# Changing a nanobody against a putative Bacillales transcriptional regulator

The target is a putative transcriptional regulator from Bacillales, possibly one domain of it, and the binder is a nanobody (VHH). Every structure here is predicted, and every binding outcome is computed from those structures rather than measured.

Target sequence: MKRTSNRDHVIATASNLFLQKGIMNTSMDDVVAQSKVSKSNIYYHFKSKEELVVAVLGYRINVLRGALEAILQRTDLSVSARVGLIFTTIAEELEGRSCVGGCPILSLLSAQIPEVKARINEFLIEWQNLAEKLLVEGIARGEFKENISIQQTAVLFVTIMEGAMLMAESQGHAQVLVGAGQTLLHLIQV

Starting design: QVQLVESGGGLVQAGDSLRLSCAASGRDFDLLNMGWFRQAPGKERERVASITPLFLLADYADSVKGRFTISRDNAKRTLYLQMNTLKPEDTAVYYCAATDIDKNDYWGQGTQVTVSS

A model of the two together, with the target as the first chain:
Amino acid sequence: MKRTSNRDHVIATASNLFLQKGIMNTSMDDVVAQSKVSKSNIYYHFKSKEELVVAVLGYRINVLRGALEAILQRTDLSVSARVGLIFTTIAEELEGRSCVGGCPILSLLSAQIPEVKARINEFLIEWQNLAEKLLVEGIARGEFKENISIQQTAVLFVTIMEGAMLMAESQGHAQVLVGAGQTLLHLIQV
Amino acid sequence: QVQLVESGGGLVQAGDSLRLSCAASGRDFDLLNMGWFRQAPGKERERVASITPLFLLADYADSVKGRFTISRDNAKRTLYLQMNTLKPEDTAVYYCAATDIDKNDYWGQGTQVTVSS
């Protein structure tokens, strides 16, 4: 049996529909109609809408993780520049749709599915760990103050970013995200 | 340096579906802002769809909204365009395009899509 692009196409289609209409307002029949993948083929891969939501979350997290790791690997840039790049890249993406929907990861909490909550909690911990790596490197390079709490500052990094995305959604533009990143850097820079 | 190679074009009948692929080589696929453009004979190139790298935020031209779906598979370094309910006015050369984080633009060679009535 061929590993099918139908599974991946269904996940991508559902991801778009959930973002546009919300999870509660998107049925499996909507996914059938939009993807042009048969109902039986979709149910072969996903026994329920809840399984599809979990798969969409995994897809979104994997893409985001890869992109964030690519930014971390820009060691030709200062750590400050990489931090700024994370905030400005997110701001540019959200601005392209007038910040509608805010954070595509945390927005899936509205599904009230325990596995979704668990996966998002794991992702947030991963995010904090990536922030800690940036802070450790920034201190080692002499860019950041040595007397900061790495763990607490990493939590602040994540909370500021998620909070700024929420504010950007409310405001319809992402300037607050750029400002949040600049302020974080000013607070920790030597 | 990013290289983009499209495939999946061809001749189809109105109402048919077609799936285009764009294989990318080079650095930092995970950070590319990617999209599909098309150019019909005698017309200007137009954006068909785009997708962002971090949050997978898709945007579509009004003429294709609801019929076309853009997606990406970062593990395969491939961008896709699913084109459903094709119309003769969809006939064009379709180009894969990308913008890297440094704002450099890259273009594929194009793949012909022809929709006959």

Numbering is sequential along each chain, with no antibody scheme applied.

The starting design lays CDR2 against a largely helical surface. Binder Leu54 and Phe55 sit among target Leu64, Ile90 and their nonpolar neighbours, while Leu56 rests on target Tyr59 and Val63. Target Glu93 takes hydrogen bonds from binder Thr52 and the backbone of positions 54 and 55. CDR1 covers target Gly66, Ala67, Ala70 and Ile71. In CDR3, Asp102 and Lys103 form salt bridges with target Arg74 and Glu92, respectively.

Each candidate is made from the best design so far, the incumbent, and compared with it.

## 1. Leu57Asn

For the Leu57Asn variant, we'd expect binding to be stronger than the starting design's. This CDR2 leucine lies against target Leu19, Glu93 and Arg97. Asparagine gives up Leu19 but hydrogen-bonds to Arg97 and the Glu93 backbone, so a small amide seems to suit these polar neighbours better. Binder Phe55 also gains a backbone hydrogen bond to target Arg60. This candidate becomes the incumbent.

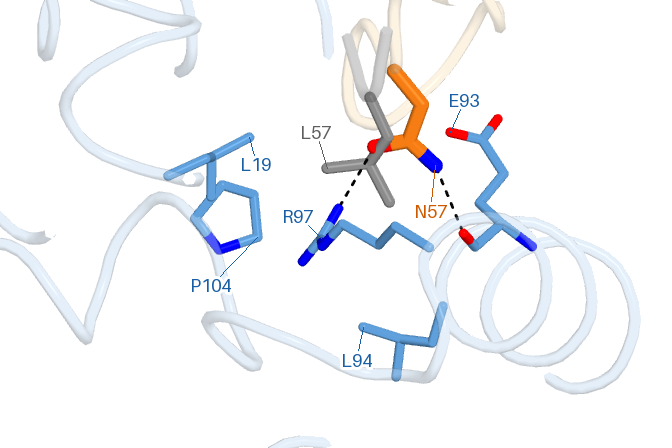
Leu57Asn near target Leu19, Glu93 and Arg97, with the old side chain gray, the new one orange and target residues blue. Only one of the repeated predictions is pictured each time, with dashes for its possible hydrogen bonds; the description keeps to bonds found in a majority of the models.

## 2. Thr52Ile and Leu54Pro

The complex between the target and this variant is predicted to bind far less tightly than the incumbent, and no reliable pose emerges. Isoleucine lacks the threonine hydroxyl, and proline lacks a backbone NH. Either change could therefore cost CDR2 a hydrogen bond to target Glu93. Both are dropped.

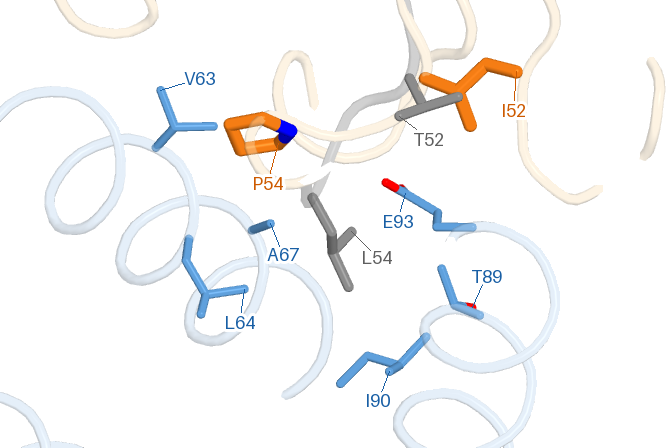
Thr52Ile and Leu54Pro laid onto the earlier pose, near target Leu64, Ile90 and Glu93.

## 3. Asp30Gly and Asn57Ala

Against the incumbent, this variant loses on predicted affinity. Glycine in CDR1 only grazes target Gly66 and Ala67, where aspartate sat snugly. Alanine still touches target Arg97 but loses both of asparagine's hydrogen bonds. Either loss could matter, and neither change is kept.

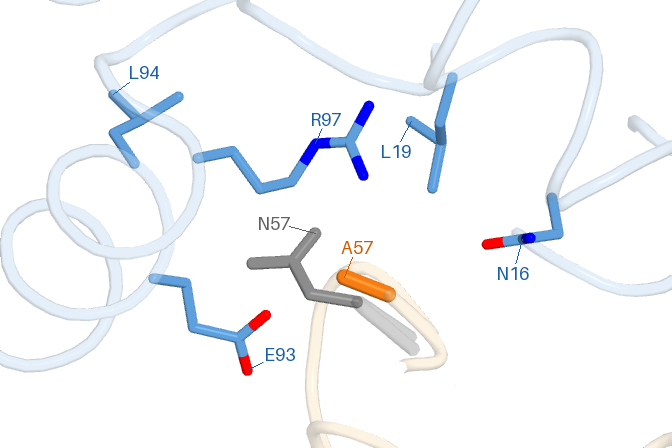
Asn57Ala near target Leu19, Glu93 and Arg97.

## 4. Pro53Arg and Phe55Leu

For this variant, we'd expect binding to be much weaker than the incumbent's. Its placement is uncertain, leaving only the old contacts to reason from. Binder Pro53 hardly meets the target, whereas Phe55 reaches target Leu64, Ile90, Leu94, Pro104 and Met165. Leucine may underfill that space, though the arginine could also contribute. The incumbent stays.

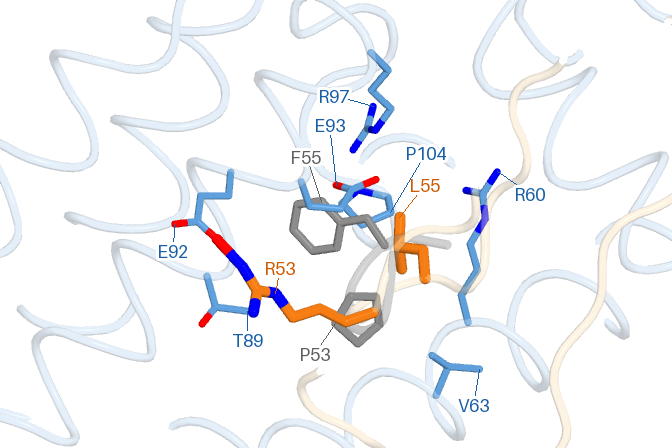
Pro53Arg and Phe55Leu near target Arg60, Glu93 and Pro104.

## 5. Phe55Tyr and Leu56Phe

The modelled complex binds far less tightly than the incumbent and has no dependable pose. Tyrosine brings a hydroxyl to Phe55's mostly nonpolar surroundings, while phenylalanine adds bulk where Leu56 meets target Tyr59 and Val63. Unpaired polarity and crowding are both plausible causes. The pair is discarded.

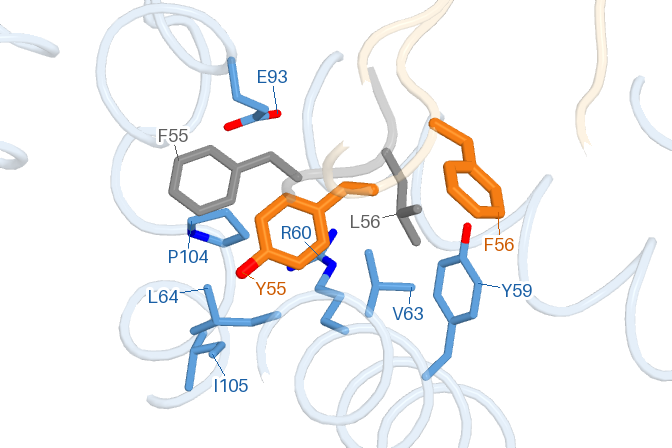
Phe55Tyr and Leu56Phe near target Tyr59, Val63, Leu64 and Pro104.

## 6. Leu54Trp

Against the incumbent, the Leu54Trp variant loses heavily on predicted affinity, and it cannot be placed with confidence. The leucine nestles among target Leu64, Ala67, Thr89 and Ile90. This single change suggests that tryptophan's double ring is too large or awkwardly shaped for the pocket. Leucine stays.

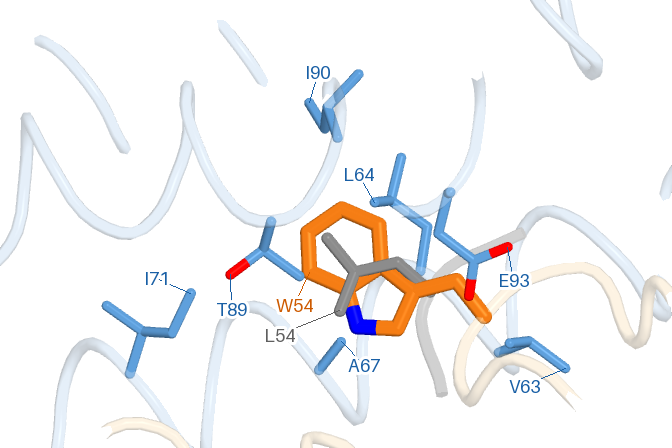
Leu54Trp near target Leu64, Ala67, Thr89 and Ile90.

## 7. Pro53Asp and Asp102Asn

For this variant, we'd expect much weaker binding than the incumbent's, and no trustworthy pose is found. Aspartate at 53 would put a negative charge near target Glu93, while asparagine at 102 removes the charge that pairs with target Arg74. Either could be costly, and both are dropped.

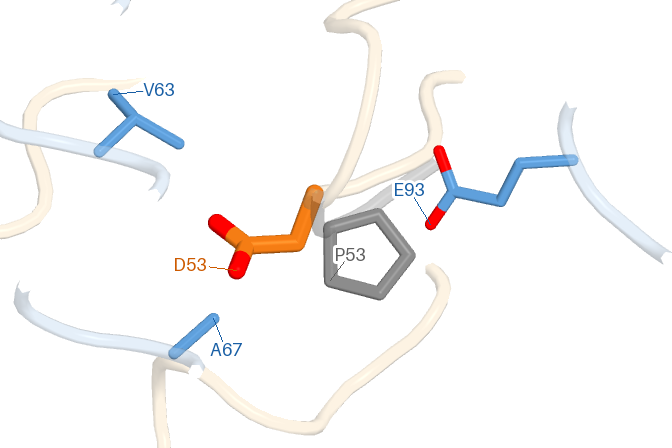
Pro53Asp laid onto the earlier pose, near target Val63, Ala67 and Glu93.

## 8. Leu54Asp and Leu56Phe

The complex with this variant is predicted to bind far less tightly than the incumbent, and its geometry is unresolved. Aspartate would bury a charge in Leu54's nonpolar pocket, close to the acidic target Glu93. Leu56Phe appears in a second large loss, but again with a partner, so its own effect is unknown. Neither carries forward.

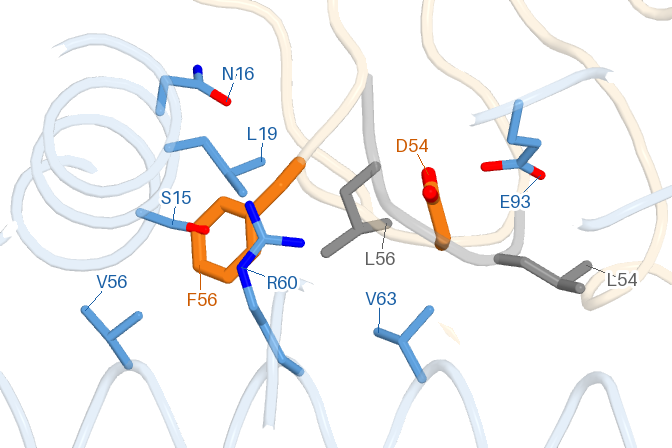
Leu54Asp and Leu56Phe laid onto the earlier pose, near target Arg60, Val63 and Glu93.

## 9. Thr52Ser and Leu56Gly

Against the incumbent, this variant loses by a wide margin on computed affinity, with no convincing pose. Serine keeps a hydroxyl that could reach target Glu93. Glycine removes the side chain covering target Tyr59 and Val63 and makes the loop more flexible, so it looks the likelier cause. The incumbent stands.

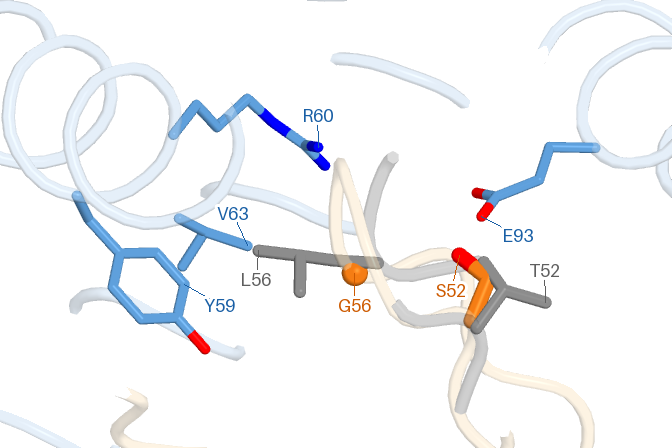
Thr52Ser and Leu56Gly laid onto the earlier pose, near target Tyr59, Val63 and Glu93.

## 10. Asp30Asn and Leu56Gly

For this variant, we'd expect binding to be much weaker than the incumbent's. The pose shifts: Gly56 holds no lasting contact, Asn30 only brushes target Gly66, and binder Leu54 leaves target Leu64, Ala67 and Ile90. Two large losses now share Leu56Gly, suggesting that the leucine helps seat CDR2. Both changes are set aside.

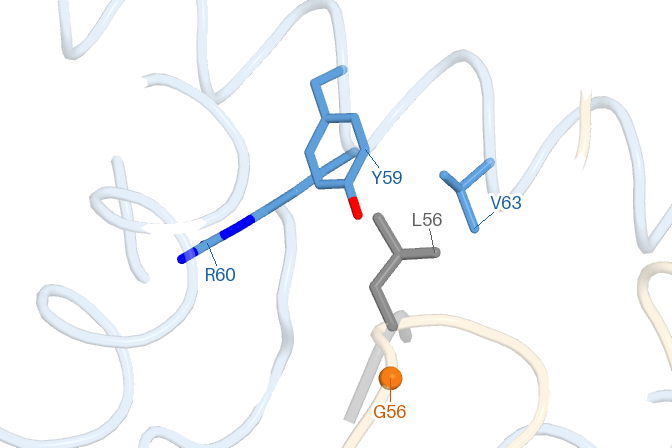
Leu56Gly near target Tyr59, Arg60 and Val63.

## 11. Asp30Asn and Leu54Phe

The complex with this variant is predicted to bind more tightly than the incumbent. Asn30 hydrogen-bonds to the backbone of target Gly66, as an amide donor can and a charged aspartate cannot. Phe54 keeps leucine's contacts and extends to target Leu68 and Ile71, so the pocket apparently accepts a single ring. The gain cannot be split between the changes, though Asn30's presence here points further toward Gly56 as the trouble in candidate 10. This is the new incumbent.

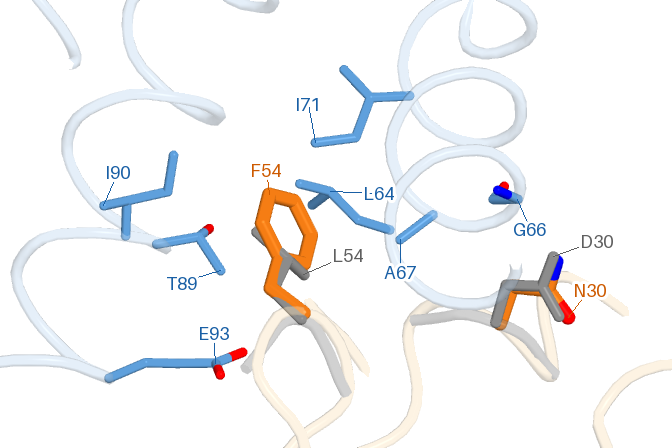
Asp30Asn and Leu54Phe near target Leu64, Gly66, Ile71 and Ile90.

## 12. Pro53Lys and Phe54Met

Against the incumbent, this variant wins on predicted affinity. Unlike proline, lysine has a backbone NH, and position 53 now hydrogen-bonds through its backbone to target Glu93. That cannot be the whole explanation, since arginine and aspartate also have one and featured in large paired losses.

Met54 retains target Leu64, Ala67, Thr89 and Glu93 but gives up Leu68, Ile71 and Ile90. Binder Ile101 picks up target Ile71, while Phe55 loses its bond to target Arg60. Neither change can be credited alone, and both carry forward in the new incumbent.

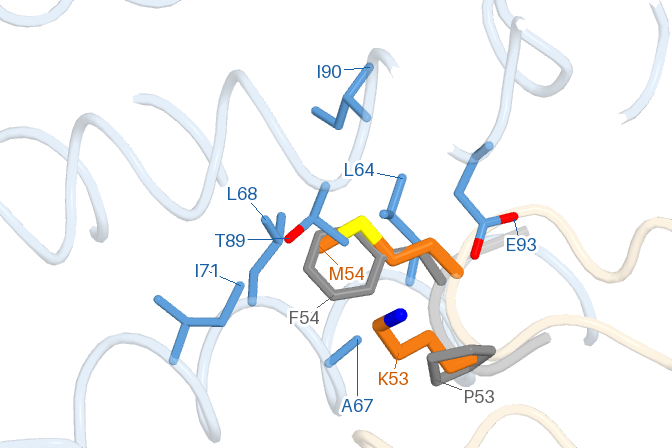
Pro53Lys and Phe54Met near target Leu64, Ala67, Thr89 and Glu93.

## 13. Ala58Leu

For the Ala58Leu variant, we'd expect much weaker binding than the incumbent's. This CDR2 alanine just skims target Asn16, and leucine finds no stable contact. The binder moves, gaining salt bridges elsewhere but losing Asn30's bond to target Gly66 and Met54's contact with target Ala67. The added bulk may be incompatible with the original seating. Alanine stays.

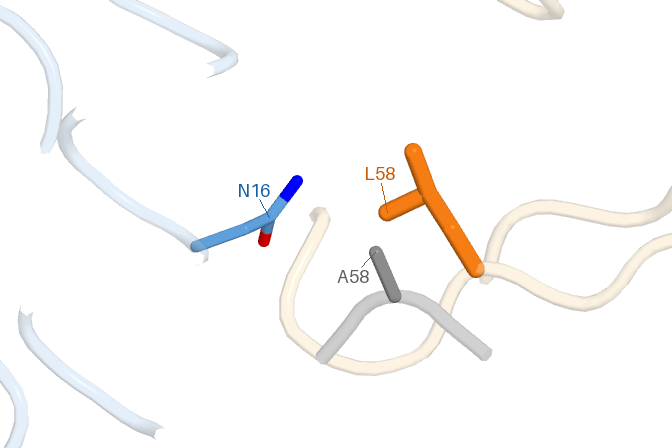
Ala58Leu near target Asn16.

## 14. Leu31Ile and Leu56Asn

The modelled complex binds far less tightly than the incumbent. Ile31 keeps target Ala67 and Ala70 but misses Ile71. Asn56 makes only glancing contact with target Asn16 and Tyr59, where leucine covered Tyr59, Arg60 and Val63. The pose shifts, breaking binder Thr52's bond to target Glu93 and Asn30's to target Gly66. Lost nonpolar contact at either position could be responsible, and both leucines stay.

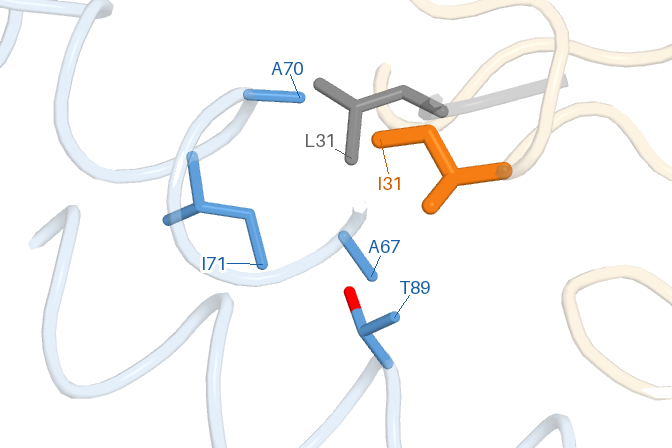
Leu31Ile near target Ala67, Ala70 and Ile71.

## 15. Asn57Lys

Against the incumbent, the Asn57Lys variant loses heavily on predicted affinity. Lysine gives up the bond to the target's Glu93 backbone and the contact with Arg97, only brushing Leu19, Glu93 and Gly96. The salt bridge from binder Asp102 to target Arg74 also disappears. A long, positive side chain probably fits poorly beside Arg97, so asparagine stays.

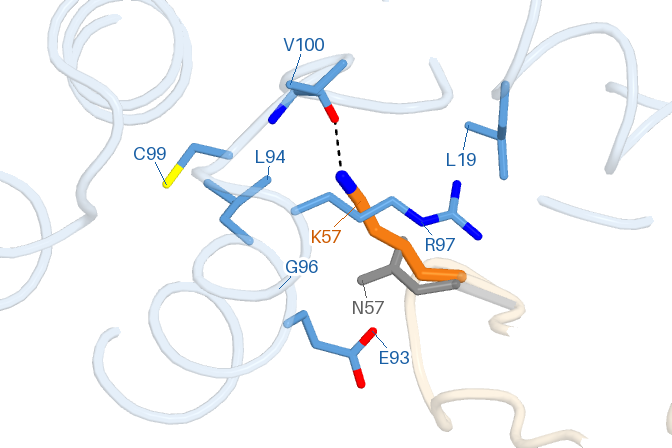
Asn57Lys near target Leu19, Glu93, Gly96 and Arg97.

## 16. Asn30Gln and Ala58Val

For this variant, we'd expect binding to be weaker than the incumbent's. Gln30 still touches target Gly66 but loses the backbone hydrogen bond, perhaps because it is one carbon longer. Val58 makes fuller contact with target Asn16, yet the pair brings no benefit. Both changes are dropped.

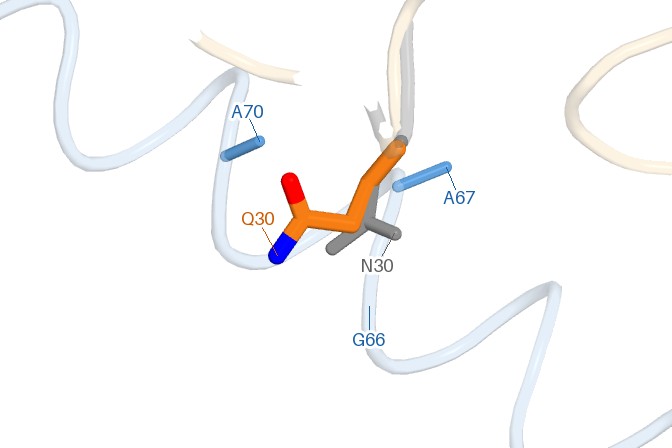
Asn30Gln near target Gly66, Ala67 and Ala70.

## 17. Asn57Asp and Lys103His

The complex with this variant is predicted to bind less tightly than the incumbent. Asp57 gains a salt bridge with target Arg97 but loses the hydrogen bond to the Glu93 backbone. His103, shorter than lysine and mostly neutral, loses the salt bridge to target Glu92. The new charge pair apparently does not offset those losses, and neither change is kept.

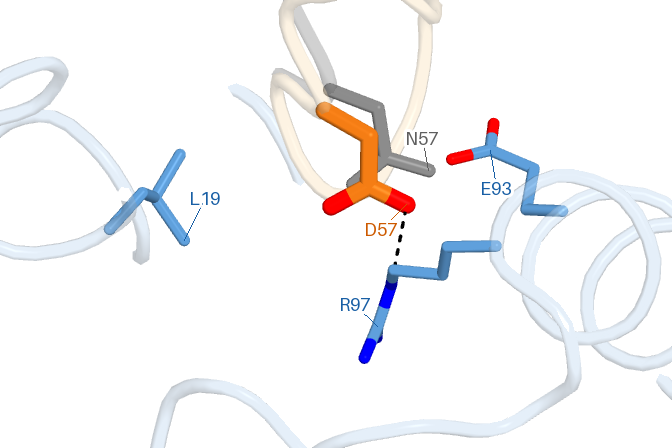
Asn57Asp near target Leu19, Glu93 and Arg97.

## What the predictions favor

The best design is candidate 12, carrying Asp30Asn, Pro53Lys, Leu54Met and Leu57Asn. It is predicted to bind far more strongly than the starting design, with a confidently modelled interface.

Final design: QVQLVESGGGLVQAGDSLRLSCAASGRDFNLLNMGWFRQAPGKERERVASITKMFLNADYADSVKGRFTISRDNAKRTLYLQMNTLKPEDTAVYYCAATDIDKNDYWGQGTQVTVSS

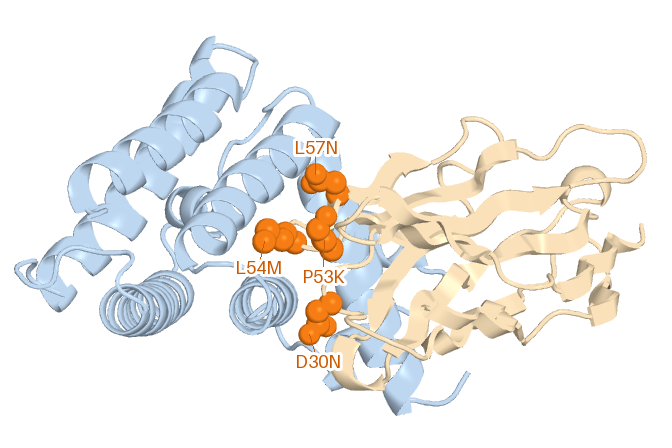
The whole final complex, with the target pale blue, the binder pale orange and side chains that differ from the start as orange spheres.

The predictions favor an interface carried by CDR2, with binder Thr52 and the backbone of positions 53 to 55 hydrogen-bonding to target Glu93. Position 54 suits a medium to large nonpolar side chain, with methionine and phenylalanine each appearing in an improved pair. Phe55 and Leu56 cover the adjoining nonpolar surface, and every candidate replacing either fares much worse, although always with a second change present.

Around that core, the models favor small, neutral amides that can reach the target's backbone: binder Asn57 at target Glu93, and binder Asn30 at target Gly66. They also support keeping binder Leu31 against target Ala67, Ala70 and Ile71, along with the CDR3 salt bridges to target Arg74 and Glu92.

The clearest binder changes to avoid are tryptophan at 54, lysine at 57 and leucine at 58, each a large predicted loss on its own. Paired changes also caution against proline at 54, acidic residues at 53 or 54, and a glycine or polar residue at 56.